Client: What does the starting design look like on its target? These are the sequences.

Target, a DUF4286 family protein from Alphaproteobacteria: MIHMVMVDIAPEQEAAFNEWYENVHIPEILACPGWRAATRRLVDEGGPKYAALYEIDGPEVYDTPEFNAIKGFGPFTAFVTNFRRIRLKPIPGRPGDWVVAS

Starting nanobody: QVQLVESGGGLVQPGGSLRLSCVASGFTFSDSDDLVDGWFRQAPGKEREGLSRIEVRDPSYTSYSDSVKGRFTISRDNAKNTVYLQMNSLKPEDTAVYYCARIVFSIRAPEPIEYWGQGTQVTVSS

Predicted starting complex, target first:
């Protein structure tokens, strides 16, 4: 299952937000049970500016004590706008594996 | 029952000051939710404008729009579950209905959950 979060950030805080996200936020999330991998992207068109994508075991990963001890956007909470959270699951009856170029 | 109730609006002369209050009640949140209180205003014929935001769990984190930076101060009394807007050096352009809001970023919801007060009128006139 893919868990994706998209946000805008106040321009004055952008550099610090990116450093914190990579060096603090992602590592502490990946230490939680069921959070397998993470990547961040700049959104090319039409969305909030930043997307964080995570591979997770399922929605039960939100219910662990480890994850619930994490303070969301931390010191950046007052500077975050346009939050979206999207989850992607396999299509029913389809494996959902990556199809790679031969 | 979830409520946000503003008070402290009224008529004031240019250069004067007002302090708005917003009392929150009936809210229940997960520890993992991000909570932001904010002040907004809407003048007749204009779009609603965001003025200031404060992190509920750590009120030391605040932000301001350029239009009010240096004149307005947001603060929060966690014991009273109340957010304040101190407005100094008021101008006729500050005349508007002022709203408080609570914005919840929850990992469990696809979009922020917004809660709004009913608004309080501020009029700056000689």
């Amino acid at each position: 299952m893919i868990h994706m979060v998209m946000v805008d950030i106040a321009p004055e805080q952008e550099a610090a937000f990116n450093e914190w996200y990579e060096n603090v936020h992602i590592p502490e999330i990946l230490a939680c049970p069921g959070w397998r991998a993470a990547t961040r992207r700049l959104v090319d068109e039409g969305g909030p500016k930043y997307a964080a994508l995570y591979e997770i075991d399922g929605p039960e990963v939100y219910d662990t004590p480890e994850f619930n001890a994490i303070k969301g956007f931390g010191p950046f909470t007052a500077f975050v706008t346009n939050f979206r959270r999207i989850r992607l699951k396999p299509i029913p009856g389809r494996p959902g594996d990556w199809v790679v170029a031969s | 029952q979830v409520q946000l109730v503003e008070s402290g609006g009224g008529l004031v002369q240019p250069g004067g000051s007002l302090r708005l209050s917003c009392v929150a009640s009936g809210f229940t949140f997960s520890d993992s939710d991000d909570l932001v209180d904010g002040w907004f205003r809407q003048a007749p014929g204009k779009e609603r404008e965001g003025l200031s935001r404060i992190e509920v769990r750590d009120p030391s984190y605040t932000s301001y729009s350029d239009s009010v930076k240096g004149r307005f101060t947001i603060s929060r009394d966690n014991a009273k579950n109340t957010v304040y807007l101190q407005m100094n050096s008021l101008k006729p352009e500050d005349t508007a209905v002022y709203y408080c809001a609570r914005i919840v970023f929850s990992i469990r919801a696809p979009e922020p959950i917004e809660y709004w007060g009913q608004g309080t009128q501020v009029t700056v006139s000689s």

Consultant: All the structures and binding effects here are computed, and none is measured. Numbering runs sequentially along each chain, without an antibody scheme.

In the binder's CDR3, F105 lies against target F73, V80 and F83, I107 against H3, Y62 and F67, and P112 against F83. Binder R108 pairs with target D63, while the backbone at 107, 108 and 110 hydrogen-bonds to target R85. CDR1 meets target N68, G72, F73 and T77. CDR2 and the binder's framework S63 cover the target stretch from P75 to V80.

Client: Each candidate mutates the incumbent, the best binder so far. What happens with I107→L, at the residue touching target H3, Y62, F67 and R85?

Consultant: It underperforms in silico. The candidate has no reliable placement on the target, so its contacts are unknown. Leucine is as large and about as hydrophobic as isoleucine, which suggests that side-chain shape matters here.

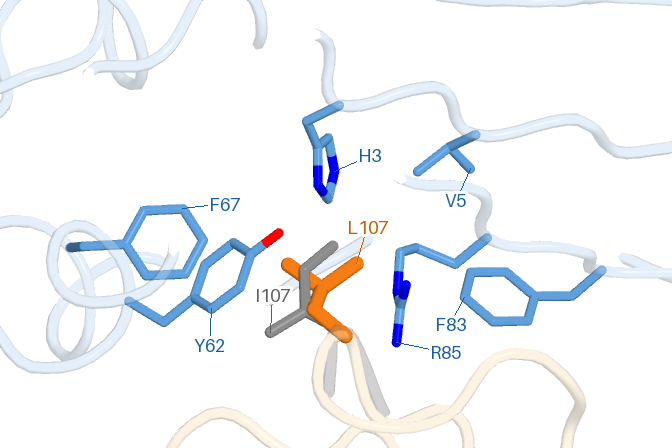
I107→L beside target H3, Y62, F67 and R85, with the old side chain gray, the new one orange and target residues blue. Here and below, any dashes link polar atoms that lie close in one sampled model; the text counts only contacts that most of the models share.

Client: Binder R108 forms a salt bridge with target D63 and hydrogen bonds to Y62 and R85. How about R108→N?

Consultant: Predicted binding is greatly reduced, and the pose is uncertain. Asparagine is short and uncharged, so it probably cannot replace arginine's reach to the acidic D63.

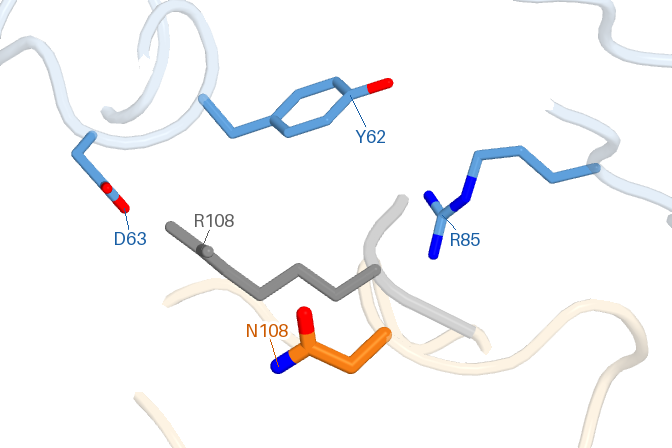
R108→N with target Y62, D63 and R85.

Client: And R108→M, at that same partner of target D63?

Consultant: This is computed to be strongly unfavorable, again without a dependable pose. Methionine keeps much of the length but offers no charge or side-chain hydrogen-bond donor, so length alone seems insufficient.

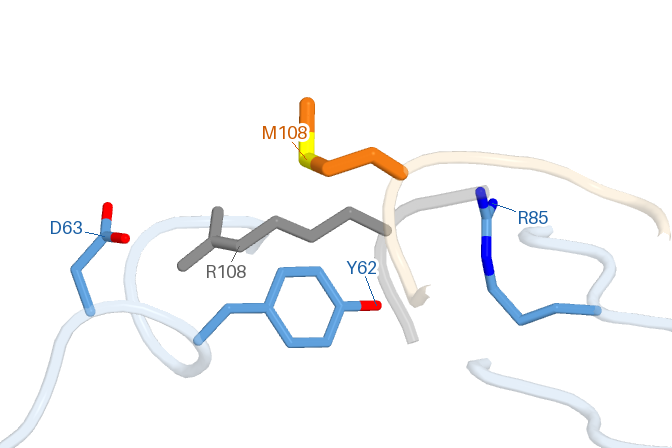
R108→M with target Y62, D63 and R85.

Client: What about R53→Y + Y61→L? In CDR2, R53 touches target A78 and hydrogen-bonds to the V80 backbone, while binder Y61 rests on target P75.

Consultant: The pair is predicted to be very harmful, and no clear binding arrangement emerges. Losing arginine's hydrogen bond or the ring against proline could each matter, but their effects cannot be separated.

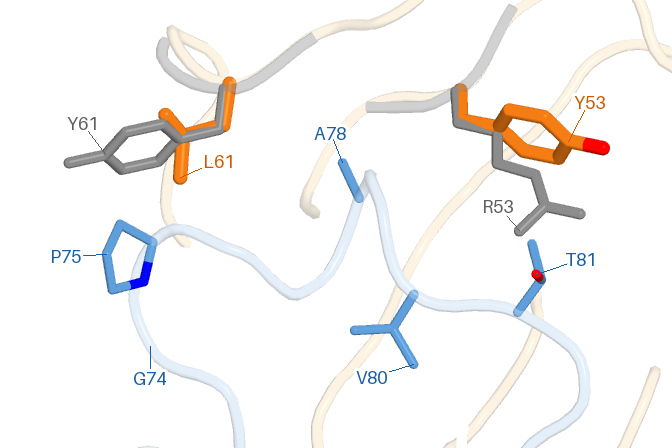
R53→Y + Y61→L near target P75, A78 and V80.

Client: Binder V36 sits against target T77. How does V36→F fare?

Consultant: Predicted binding is reduced. The complex is too uncertain to read contacts from, though a phenyl ring may crowd a space that fits valine.

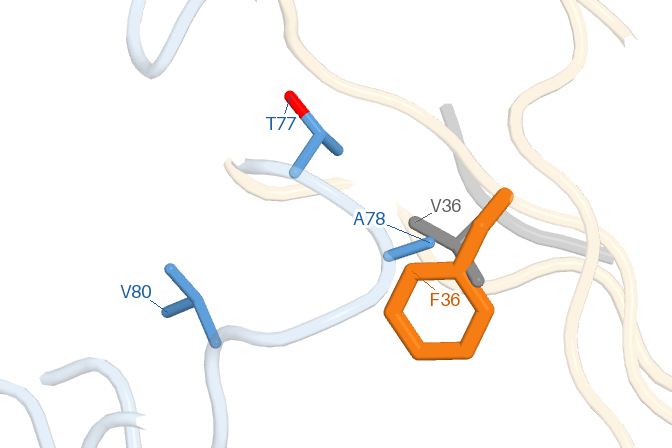
V36→F near target T77, A78 and V80.

Client: And S32→D, where the serine touches and hydrogen-bonds to target N68?

Consultant: It is predicted to be deleterious, with no trustworthy pose. Aspartate adds a charge and cannot donate a hydrogen bond as the hydroxyl can, and either difference might be responsible.

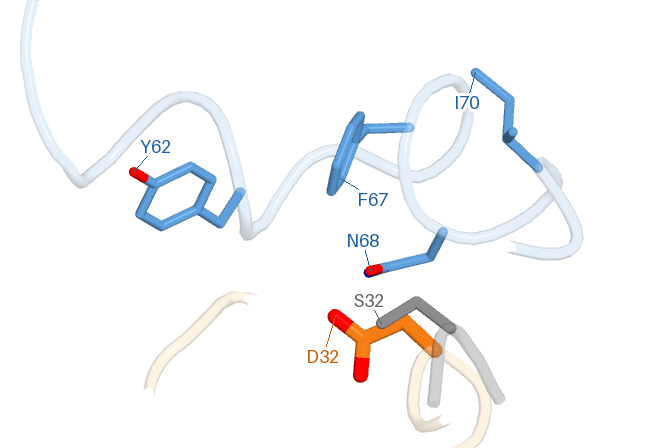
S32→D near target F67, N68 and I70.

Client: Binder E55 also lies against target T77. What does E55→D do?

Consultant: It outperforms the start in silico and becomes the incumbent. D55 still touches T77, so the contacts do not explain the gain. Possibly the shorter side chain fits the same charge in with less crowding.

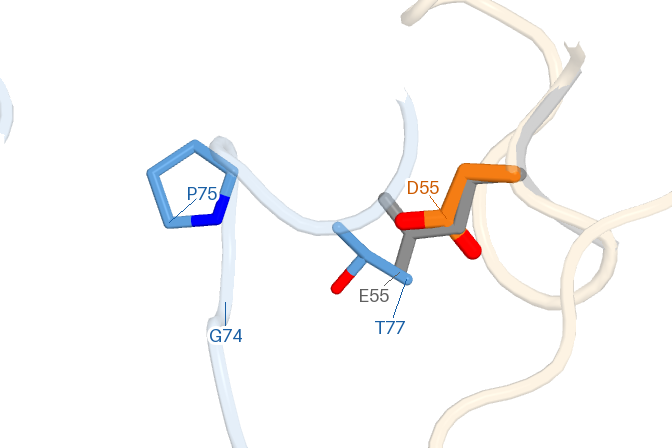
E55→D with target G74, P75 and T77.

Client: What about P112→A, at the proline resting on target F83?

Consultant: Predicted binding is improved, so the incumbent now carries D55 and A112. Alanine keeps the F83 contact and adds a hydrogen bond between its backbone and that of F83. Proline lacks a backbone NH, so supplying one plausibly lets CDR3 pair better with this target strand.

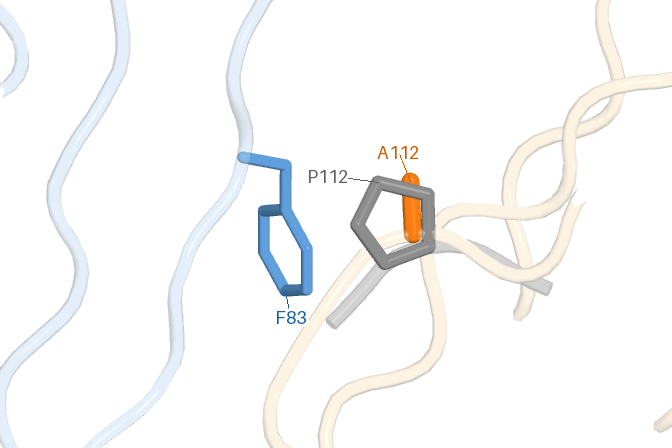
P112→A with target F83.

Client: Binder D31 has no lasting contact with the target. Does D31→S matter?

Consultant: It is predicted to be roughly neutral, and the incumbent keeps D31. Serine only grazes target N68, consistent with a position at the rim of the interface.

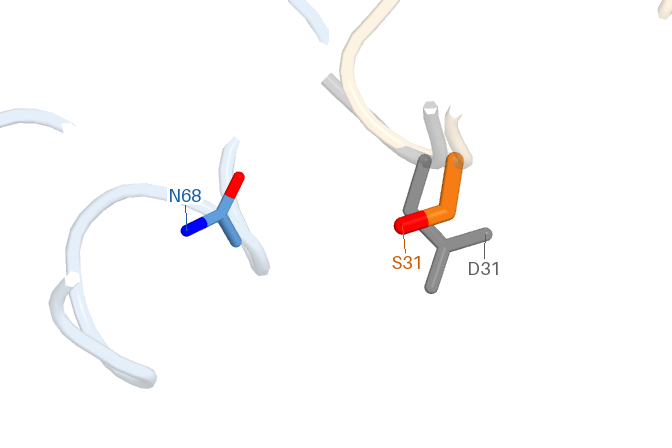
D31→S near target N68.

Client: And A109→W? The alanine just brushes target F83 and R85.

Consultant: That mutation is computed to be unfavorable. Tryptophan makes the same faint contacts, while binder D34 gains a hydrogen bond to target T77. Neither explains the decline, though the large ring apparently finds no pocket to fill.

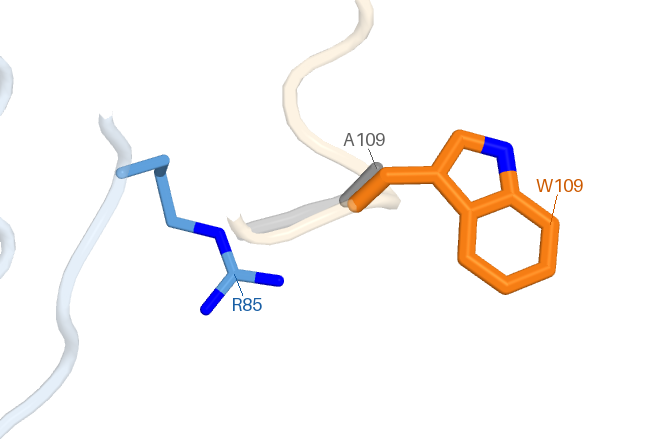
A109→W near target R85.

Client: How about F105→L + S106→L? In the incumbent, F105 contacts target F73, T77, V80 and F83, and binder S106 skims F83.

Consultant: This candidate underperforms badly in silico. L105 keeps target F73 and F83 but loses T77 and V80, and L106 still hardly reaches F83. The cost could come from thinner packing at 105, added bulk at 106, or both.

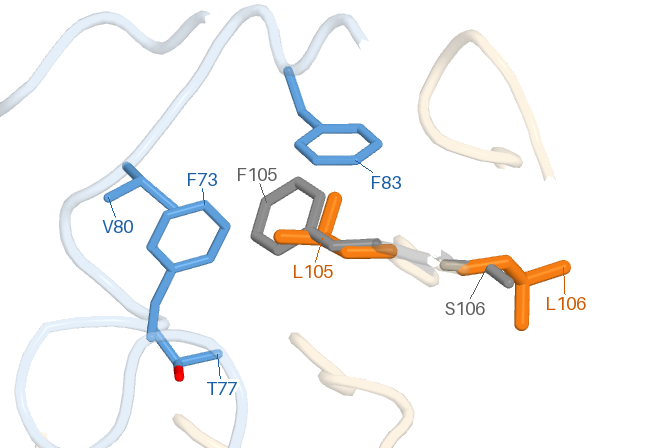
F105→L + S106→L with target F73, T77, V80 and F83.

Client: What does S106→M do alone, given serine's slight contact with target F83?

Consultant: Predicted binding is sharply reduced. Yet the M106 backbone hydrogen-bonds to target R85, and binder R108 gains contact with target Y62 and a hydrogen bond to the P59 backbone. These additions do not account for the result. A small polar residue at 106 may help the loop hold its shape, which would fit the leucine candidate too.

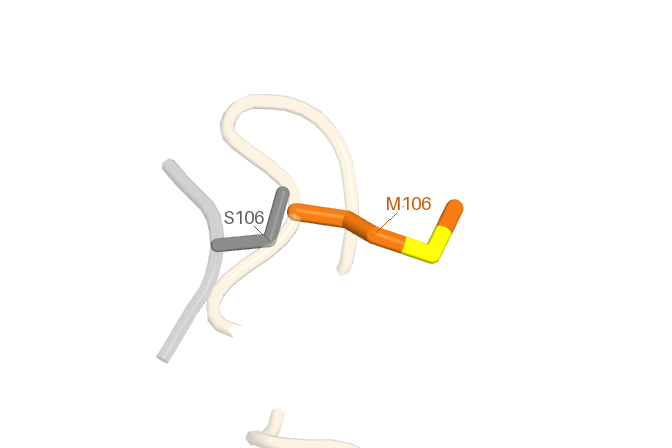
S106→M, with no target residue close enough to be drawn.

Client: Consider S32→L + I107→W. The serine hydrogen-bonds to target N68, and the isoleucine sits among target H3, Y62 and F67.

Consultant: Together they are predicted to be highly deleterious. L32 lies against target F67 and N68 without the hydrogen bond. W107 keeps target H3, F67 and the backbone bond to R85, loses Y62, and reaches target V5, I29, W35 and Y54. Touching more residues need not mean fitting better: the ring may be too large for the site, although L32 could share the blame.

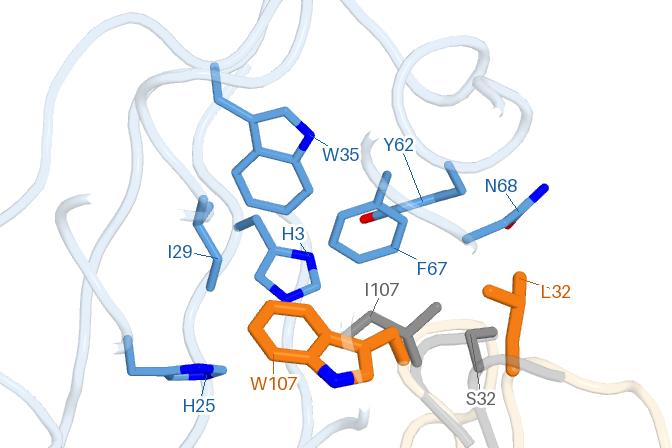
S32→L + I107→W among target H3, I29, W35, Y62, F67 and N68.

Client: What about D34→E + I107→L? Binder D34 touches target G72 and T77 and hydrogen-bonds to the F73 backbone, and I107 sits as before.

Consultant: The pair underperforms the incumbent in silico. E34 moves its hydrogen bond to the target G72 backbone and leaves T77. L107 keeps target Y62, F67 and R85, loses H3, and adds a backbone bond to R87. Leucine is already unfavorable alone in the starting design, so the longer acid's own effect remains unclear.

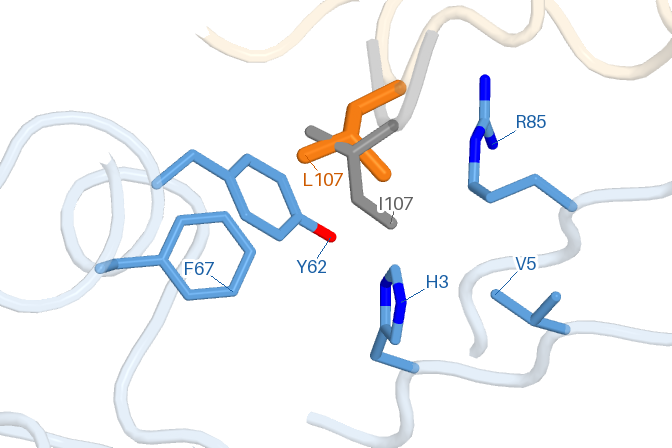
I107→L with target H3, V5, Y62, F67 and R85.

Client: And D55→F, at the aspartate next to target T77?

Consultant: It is computed to be very unfavorable. F55 still touches T77, but binder D34 loses its contact with target G72, and binder F105 loses target F73. The ring may push neighboring parts of the interface apart.

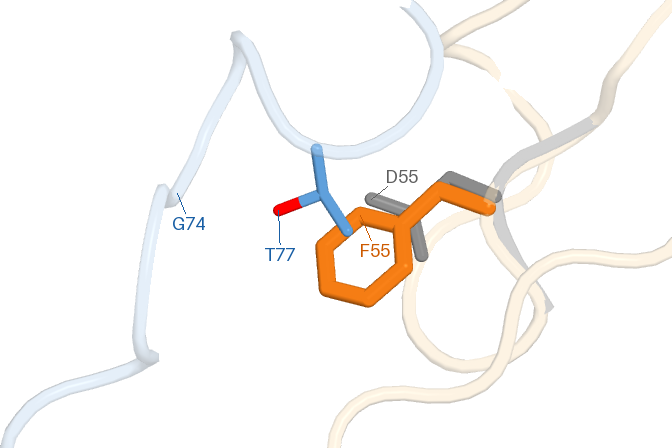
D55→F with target G74 and T77.

Client: How does R53→F + R108→K compare? In the incumbent, R53 rests on target A78, and R108 engages target D63 and R85.

Consultant: Predicted binding is reduced. Lysine preserves both the D63 salt bridge and the backbone bond to R85, whereas F53 scarcely meets A78. That hints at position 53 as the cause, but neither mutation appears alone.

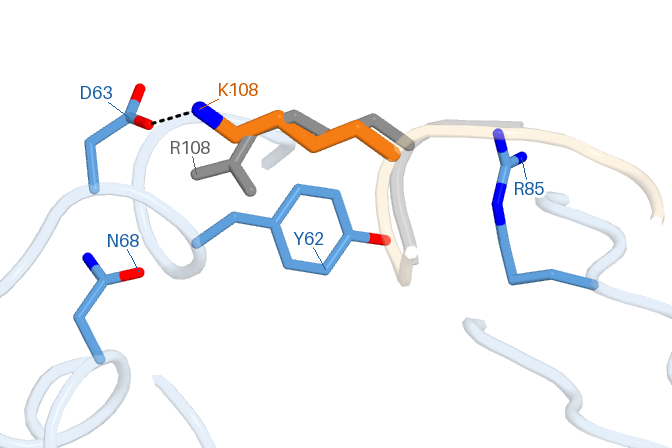
R108→K with target Y62, D63, N68 and R85.

Client: What about S30→P + F105→I? The serine lightly touches target N68, and the phenylalanine contacts target F73, T77, V80 and F83.

Consultant: The combination is predicted to be beneficial, and both mutations join the incumbent. P30 makes no persistent target contact, I105 keeps target F73 and F83, and binder R53 gains target T81. Proline might stiffen CDR1, or the β-branched isoleucine might steady CDR3, and the credit cannot be assigned. Evidently position 105 can do without an aromatic ring in this setting.

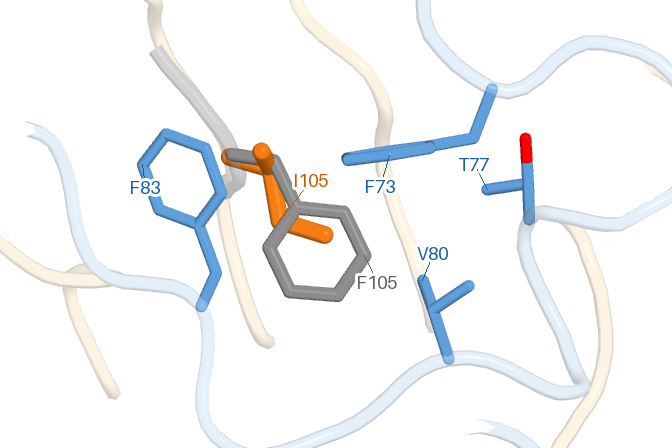
F105→I with target F73, T77, V80 and F83.

Client: Binder D55 still lies against target T77. What does D55→H do?

Consultant: It is predicted to be harmful, so D55 stays. Histidine retains the T77 contact and binder R53 picks up target A78, which leaves the decline unexplained by contacts. Since glutamate, phenylalanine and histidine all trail aspartate, small size probably matters here, perhaps along with charge.

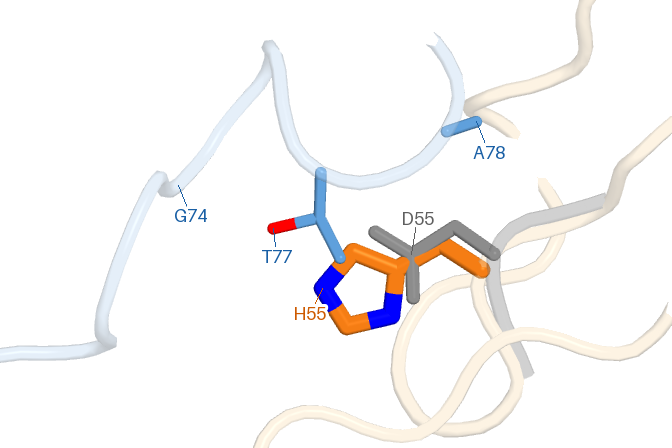
D55→H with target G74, T77 and A78.

Client: Which design comes out best overall?

Consultant: The one carrying S30→P + E55→D + F105→I + P112→A. It far outperforms the start in silico, and its interface is predicted with confidence.

Its sequence is: QVQLVESGGGLVQPGGSLRLSCVASGFTFPDSDDLVDGWFRQAPGKEREGLSRIDVRDPSYTSYSDSVKGRFTISRDNAKNTVYLQMNSLKPEDTAVYYCARIVISIRAPEAIEYWGQGTQVTVSS

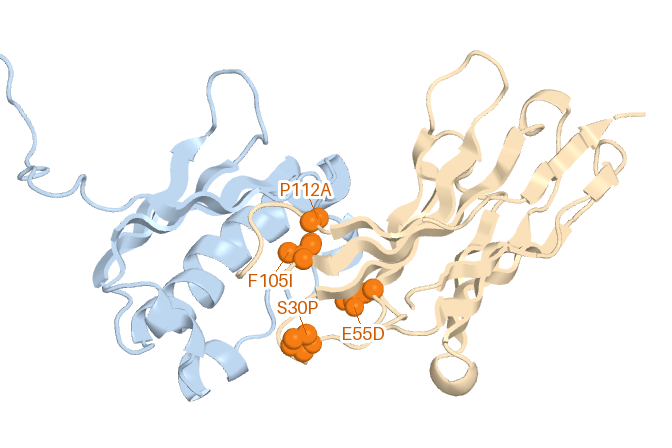
The whole final complex, with the target pale blue, the binder pale orange and side chains that differ from the start as orange spheres.

Client: So what does this target want from a binder?

Consultant: The predictions favor a CDR3 whose backbone hydrogen-bonds to target R85 from positions 107, 108 and 110. Around those bonds they favor a hydrophobic residue at 105 against target F73 and F83, isoleucine at 107 against target H3, Y62 and F67, and a long positive side chain at 108 for target D63, with arginine the best supported. Alanine is preferred to proline at 112, although its bond to target F83 is not among the final design's contacts.

Elsewhere, the favored binder has compact residues around target T77: D34, which also bonds to the target F73 backbone, V36 and D55. Binder R53 meets target T81, binder Y61 meets target P75, and binder S63 meets target A78 and F79.

The predictions argue against rings at binder 36, 55 and 109, long hydrophobic residues at 106, leucine at 107, uncharged residues at 108 and aspartate at 32. Overall, they reward a close fit and backbone pairing more than added bulk or extra contacts.